# Reading a nanobody interface on a Frankia CdiI protein

Our target was a CdiI immunity domain-containing protein from Frankia, possibly just one domain of it. The site combined helical surfaces, a few strand residues and several loops, mixing hydrophobic side chains with polar and charged ones.

The target sequence was: MSRWTFRRDEDQNLEVTSPPLDRNTEAAVLDFLESDVGPYSPDIARYVRRWQRVRAGELDAALGNGTVQEIEGDRVLLESLYEQWESVYFTIAEFEELLDDYAAFLDSRRRPDAEG

The starting binder, a nanobody, was: EVQLLESGGGLVQPGGSLRLSCAASGFTVIDYVMSWVRQAPGKGPEWVSGILPGVDKTYYAASVKGRFTISRDNSKNTLYLQMNSLRAEDTAVYYCARHDYGNHDYGGLPRGQGTLVTVSS

Computed backbone of the complex, before any changes:
């Protein structure tokens, strides 16, 4: 099972450091996380609550500003709203691992140990 | 200046219908993801429906799917919500919203004063 890892470069651009991705999938994931989730722990927490409503059938889709995520059968379809990349499918497990791992990444950046 | 002006609310009996309008100025409705959001008394905002830029693909909350229809008229720069088979639980102030970047997917910015829908016998 791939595990998602991230970093921010010197210019604060988000990068996916694992798993290796083709250029289209990388563009899709980065656009989704930066445009429609956000850079802070409360942002991913808010997104996860919305995603759970999609999982429960309460919403047709998680409709964002630049991307949309909807369930098709047993997979998640991630689409660009502005045709910036070709749509990508994930298994539900892969997509939810992405969310969990991004949340963990954001938590690890919050505050180092305050003891000097 | 971006403005959204909602209208068309009122008092209606259960099972009735209403059509809400949202006149937009300062931007072109077809270029943005647009949504309807509602807020019942004493509750937080609830996303109702959305429509994609440039295409007629639409999305709904399950609570309204099959009863409500979102649409737009590009010649009037206006978003609509046709509400049929209204129920008491649809009572709320209805707002239209333009989706913008960041952490407020459909409830954030910008929206008008809203239009009140009351469903009561």

Every structure and outcome here was computed, and none was confirmed by experiment. Residues were numbered sequentially along each chain, without an antibody numbering scheme. Each step modified the best design so far, which I'll call the template, and was judged against it.

## 1. Tyr59 and Asp100

Binding was evaluated for tryptophan in place of Tyr59 and glycine in place of Asp100, which together were predicted to hurt it badly. In CDR2, Tyr59 had rested against target Asp60, Ala61, Leu63 and Val68 and hydrogen-bonded to Glu70. In CDR3, the backbone of Asp100 had hydrogen-bonded to target Asn65.

The variant could not be placed reliably on the target. A bulkier ring or a looser loop might have been responsible, but the pairing left that open.

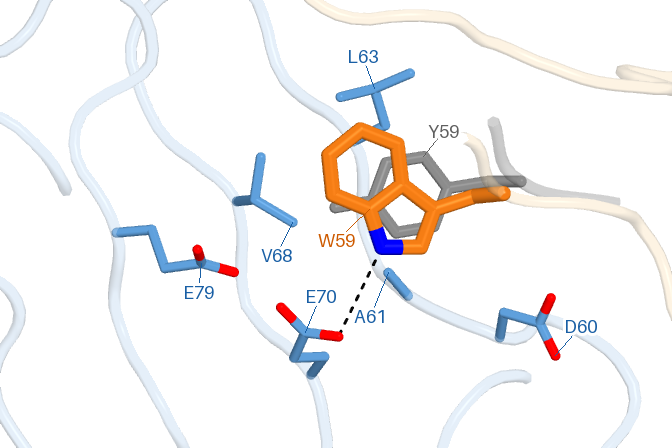
Tryptophan in place of Tyr59 near target Asp60, Val68 and Glu70, with the old side chain gray, the new one orange and target residues blue. In every panel, a dashed line is a polar contact in that particular model; some don't hold up in repeat predictions, and the text doesn't count them.

## 2. Ile51 and Asp100

The binder was modified through phenylalanine in place of Ile51 and tyrosine in place of Asp100, and its predicted affinity fell sharply. Ile51, in CDR2, had made no lasting target contact, and Asp100 had reached target Asn65 through its backbone. No dependable arrangement of the complex emerged, so the idea that either new ring distorted its loop remained a guess.

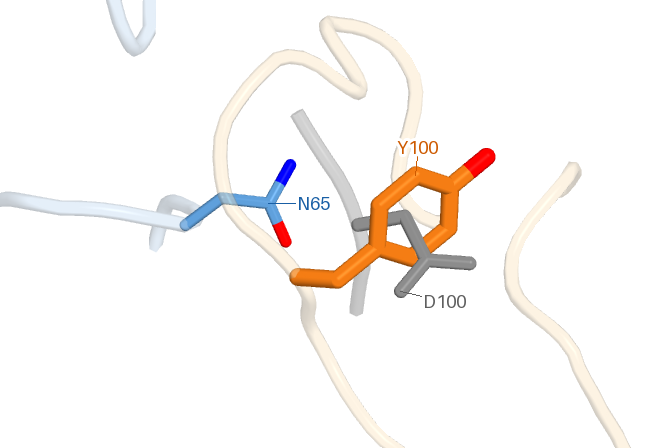
Tyrosine in place of Asp100, shown with target Asn65.

## 3. Pro53

Here's what glutamate in place of Pro53 did: it greatly lowered predicted affinity. This CDR2 proline had leaned on target Tyr82, whereas the variant had no trustworthy binding geometry. Plausibly, a flexible, charged side chain was a poor substitute for a compact nonpolar ring beside an aromatic surface.

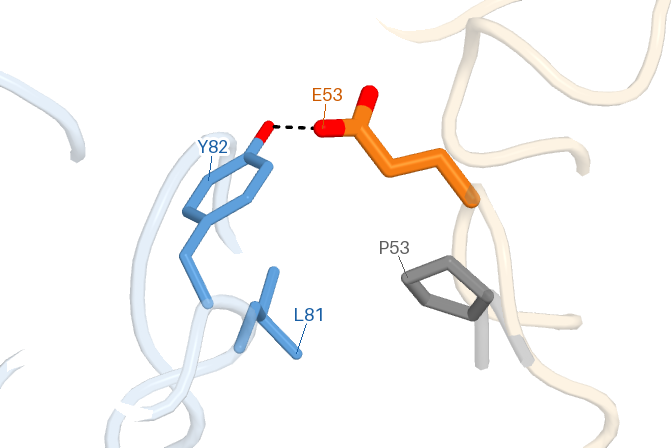
Glutamate in place of Pro53, beside target Leu81 and Tyr82.

## 4. Val33

In the modelled complex, tyrosine in place of Val33 was a strongly affinity-reducing change. The CDR1 valine had sat against target Leu63 and Leu81. With tyrosine, the binder's position became uncertain, suggesting that this hydrophobic spot had too little room for a large ring.

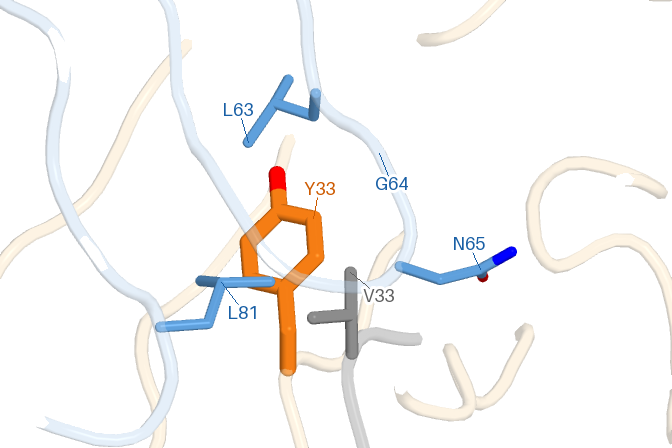
Tyrosine in place of Val33, near target Leu63, Gly64, Asn65 and Leu81.

## 5. Val33

The model suggested that alanine in place of Val33 left affinity higher than before. Where valine had pressed on target Leu63 and Leu81, alanine only grazed them and Tyr82. Meanwhile, binder Pro53 gained contact with target Leu81 and binder His99 with target Gly64, although binder Tyr59 lost target Leu63.

Given the tyrosine result, my reading was that a small residue here let its neighbours settle closer. This variant became the template.

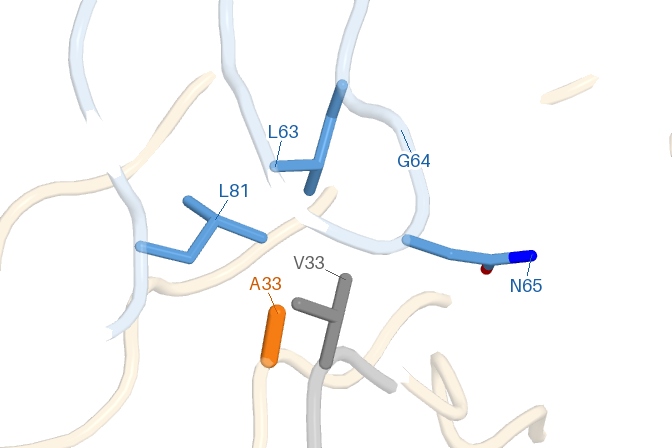
Alanine in place of Val33, near target Leu63, Gly64, Asn65 and Leu81.

## 6. His99 and Tyr101

Introduced into the template, isoleucine in place of His99 and methionine in place of Tyr101 produced a large loss in predicted binding. In CDR3, His99 had lain along target Leu63, Gly64 and Asn65, hydrogen-bonding to the Gly64 backbone. Isoleucine still met Leu63 and Gly64, but its side chain could not supply that bond.

Binder Tyr101 had hydrogen-bonded to target Asp31 and contacted Gly66 and Tyr82, while methionine found no steady partner. Either loss could have mattered.

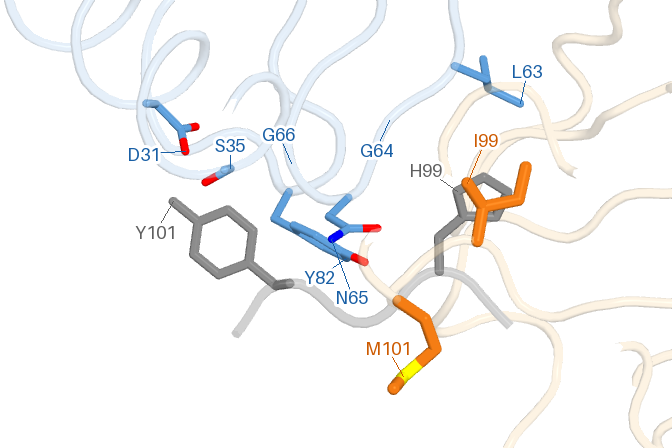
Isoleucine in place of His99 and methionine in place of Tyr101, with target Asp31, Leu63, Gly64, Asn65 and Tyr82.

## 7. Tyr101 and His104

Binding was evaluated for lysine in place of Tyr101 and tyrosine in place of His104, which together were predicted to help. Lysine gave up the old tyrosine's contacts and merely brushed target Asn65. Further along CDR3, Tyr104 kept histidine's hydrogen bond to the target Glu34 backbone, spread across target Ser35 through Pro39, and added a backbone hydrogen bond to target Arg50.

Binder Ala33 and Tyr106 also gained contact with target Leu63 and Arg50, respectively. The broader footprint of Tyr104 was a tempting explanation, but neither change was tested alone. Both entered the template.

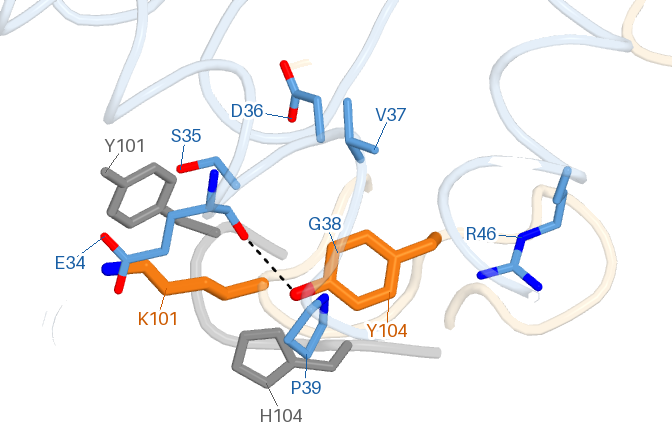
Tyrosine in place of His104 and lysine in place of Tyr101, with the old binder laid onto the new pose beside target Glu34 through Pro39 and Arg46.

## 8. His99

With serine in place of His99, the binder's predicted affinity fell. Serine preserved the hydrogen bond to the target Gly64 backbone but lost the packing along Leu63, Gly64 and Asn65. Elsewhere, binder Trp47 gained target Leu63, and binder Tyr104 lost its bond to target Arg50. Hydrogen bonding alone was apparently no replacement for the surface of the histidine ring.

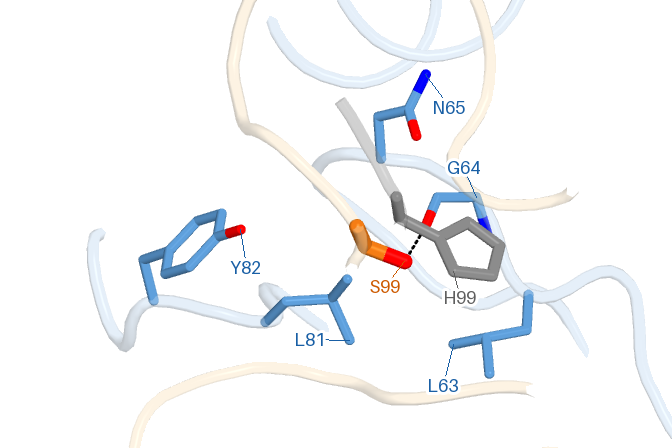
Serine in place of His99, with target Leu63, Gly64, Asn65, Leu81 and Tyr82.

## 9. Pro53

Here's what leucine in place of Pro53 did: it lowered computed affinity. Leucine met target Leu81 and Tyr82 just as proline had, so the local contacts did not explain the result.

Further away, binder Lys101 gained target Tyr82, but binder Ala33 and His99 lost packing against target Leu63 and Gly64, respectively, and binder Tyr104 lost its bond to target Arg50. Perhaps proline's rigid shape helped seat the whole binder, which would also fit the glutamate result.

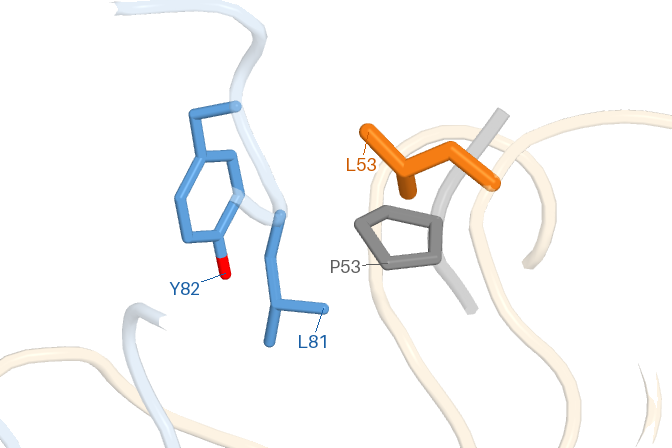
Leucine in place of Pro53, beside target Leu81 and Tyr82.

## 10. His99 and Lys101

In the modelled complex, methionine in place of His99 with threonine in place of Lys101 was strongly affinity-reducing. Methionine only skimmed the target loop that histidine had gripped, and threonine, like lysine, hardly reached target Asn65.

Binder Asp100 and Asn103 lost their backbone hydrogen bonds to that asparagine, and binder Tyr104 lost its bond to target Glu34. The pair seemed to have unsettled much of CDR3.

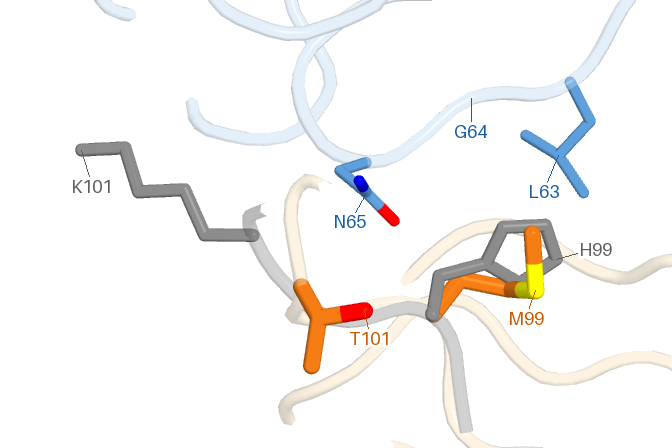
Methionine in place of His99 and threonine in place of Lys101, near target Leu63, Gly64 and Asn65.

## 11. Leu109

The model suggested that asparagine in place of Leu109 left affinity higher than before. This CDR3 leucine had made only glancing contact with target Asn65, whereas asparagine hydrogen-bonded to it. An amide, able to both donate and accept, was probably a better match for that polar partner.

Binder Trp47, Lys101 and Tyr104 gained contact with target Leu63, Tyr82 and Asp43, respectively. In exchange, binder Ala33 eased off target Leu63, and Tyr104 lost its bond to target Glu34 and its packing against target Ser35. Asn109 was carried forward.

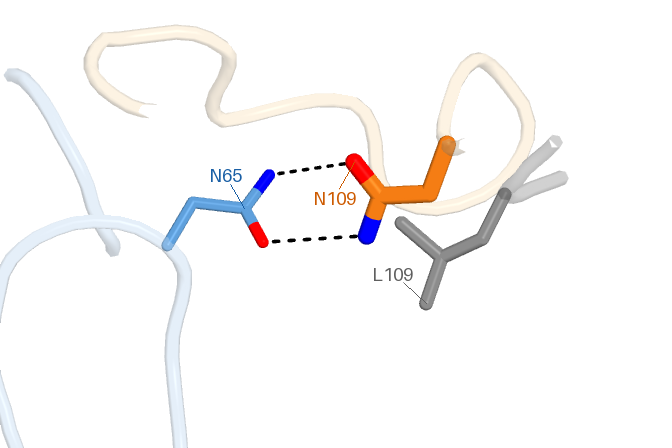
Asparagine in place of Leu109, shown with target Asn65.

## 12. Tyr59

Introduced into the template, phenylalanine in place of Tyr59 produced essentially no net change in predicted binding. The ring still lay against target Asp60, Ala61, Val68 and Glu70, though the hydrogen bond to Glu70 disappeared, and binder Ala33 regained target Leu63. The hydroxyl therefore looked dispensable. The template kept tyrosine.

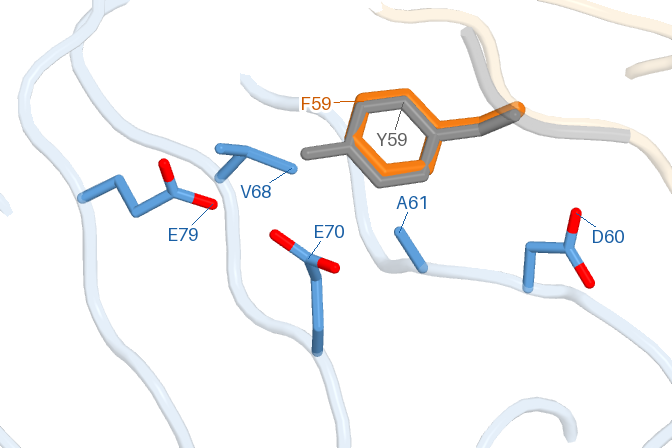
Phenylalanine in place of Tyr59, among target Asp60, Ala61, Val68, Glu70 and Glu79.

## 13. Lys101 and Tyr106

Binding was evaluated for proline in place of both Lys101 and Tyr106, which was predicted neither to help nor to hurt appreciably. In this template, Lys101 had contacted target Tyr82 and hydrogen-bonded to Gln84, and proline kept only Tyr82.

Tyr106, also in CDR3, had hydrogen-bonded to target Arg50 and the Asp36 backbone while resting on Arg50, Gly64 and Asn65. Its replacement met target Arg46 instead. The contacts did not explain why these losses cost so little, and the template stayed as it was.

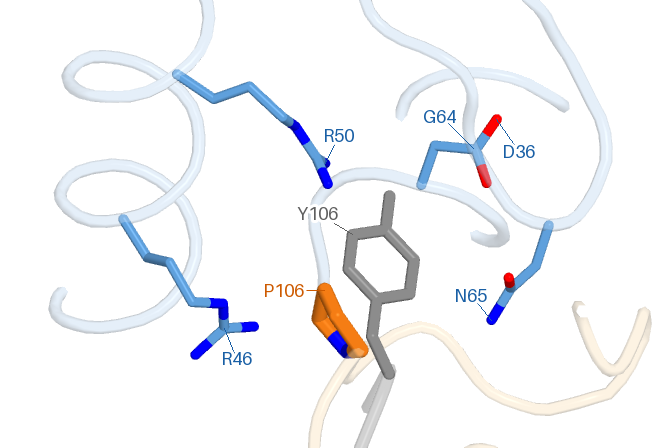
Proline in place of Tyr106, with target Asp36, Arg46, Arg50, Gly64 and Asn65.

## 14. Ser35 and His99

The binder was modified through glutamine in place of both its Ser35 and its His99, and predicted affinity fell steeply. In CDR1, serine's faint contact with target Leu63 gave way to no lasting contact. Yet Gln99 retained histidine's partners and added a hydrogen bond to the target Leu63 backbone, while binder Lys101 gained a salt bridge to target Asp31.

These contacts did not account for the drop. Crowding within the binder at position 35 was one possibility, and loss of the histidine ring another.

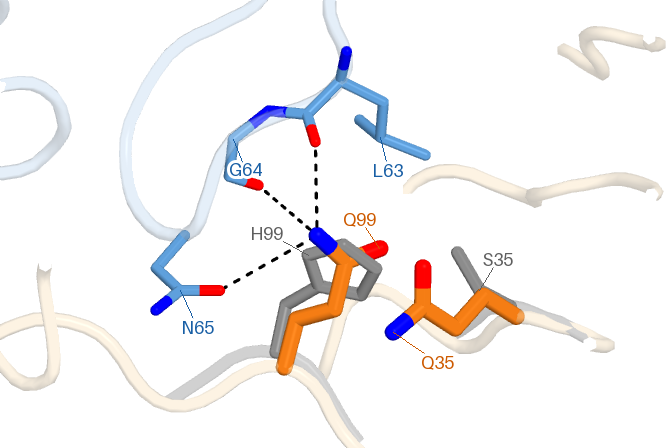
Glutamine in place of binder Ser35 and His99, near target Leu63, Gly64 and Asn65.

## 15. Gly102 and Tyr106

Here's what arginine in place of Gly102 and tryptophan in place of Tyr106 did: they kept predicted affinity about the same. The CDR3 glycine had lightly touched target Ser35 and Asn65, and arginine found no stable partner. Tryptophan lost tyrosine's hydrogen bonds and only grazed target Arg50 and Leu63. Once again, Tyr106 seemed less essential than its contacts implied. Neither change was kept.

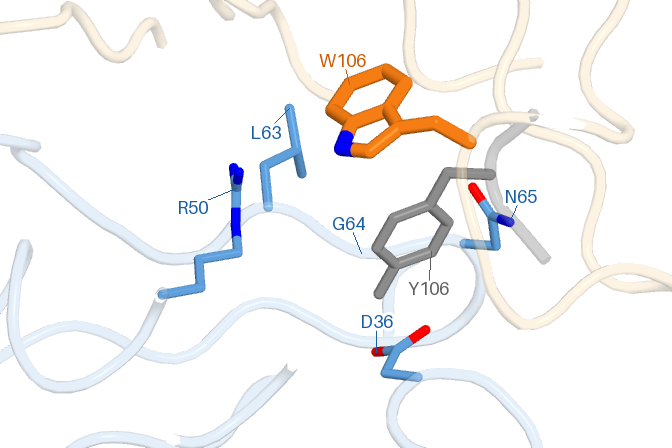
Tryptophan in place of Tyr106, with target Asp36, Arg50, Leu63, Gly64 and Asn65.

## 16. Tyr59

In the modelled complex, arginine in place of Tyr59 was an affinity-reducing change. Arginine stayed against target Asp60 and Ala61 and formed a salt bridge with Glu70, but lost the ring's packing against Val68 and Glu70. Binder Lys57 also lost its own salt bridge to that glutamate. The new charge seemed merely to displace an existing partner while sacrificing aromatic contact, and the template kept tyrosine.

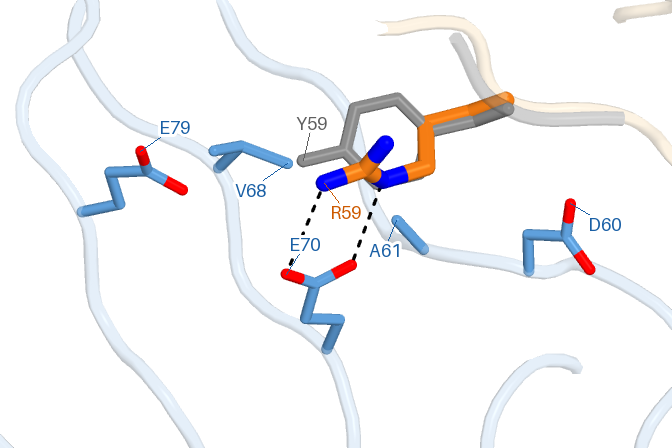
Arginine in place of Tyr59, among target Asp60, Ala61, Val68, Glu70 and Glu79.

## What the predictions favored

The best design came from step 11 and was predicted to bind far better than the start, with a confidently modelled interface. It carried alanine in place of Val33, lysine in place of Tyr101, tyrosine in place of His104 and asparagine in place of Leu109.

Its sequence was: EVQLLESGGGLVQPGGSLRLSCAASGFTVIDYAMSWVRQAPGKGPEWVSGILPGVDKTYYAASVKGRFTISRDNSKNTLYLQMNSLRAEDTAVYYCARHDKGNYDYGGNPRGQGTLVTVSS

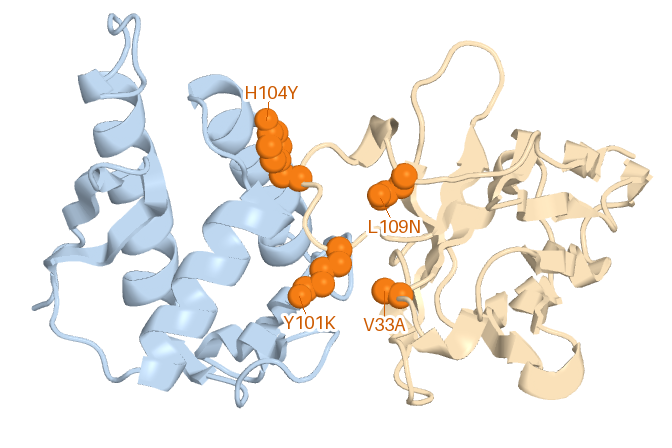
The whole final complex, with the target pale blue, the binder pale orange and side chains that differ from the start as orange spheres.

So what did this target want? Along its loop from Leu63 to Asn65, the predictions favored binder His99, which combined packing with hydrogen bonding, and a polar amide at binder position 109. Near target Leu81 and Tyr82, they favored a small residue at binder position 33 and proline at 53. Against target Val68 and Glu70, either tyrosine or phenylalanine served at binder position 59.

Binder Tyr104 and Lys101 were favored as a pair, while positions 101, 102 and 106 tolerated some paired substitutions. Binder Trp47, Tyr60, Ala62 and Lys65 held the target stretch around Asp60, and binder Lys57 paired with target Glu70 and Glu79, though none of these was varied.

For the binder, the predictions argued against bulk at 33, glutamate or leucine at 53, and arginine at 59. They also disfavored every variant lacking His99 or Asp100, although only serine at 99 was tested alone.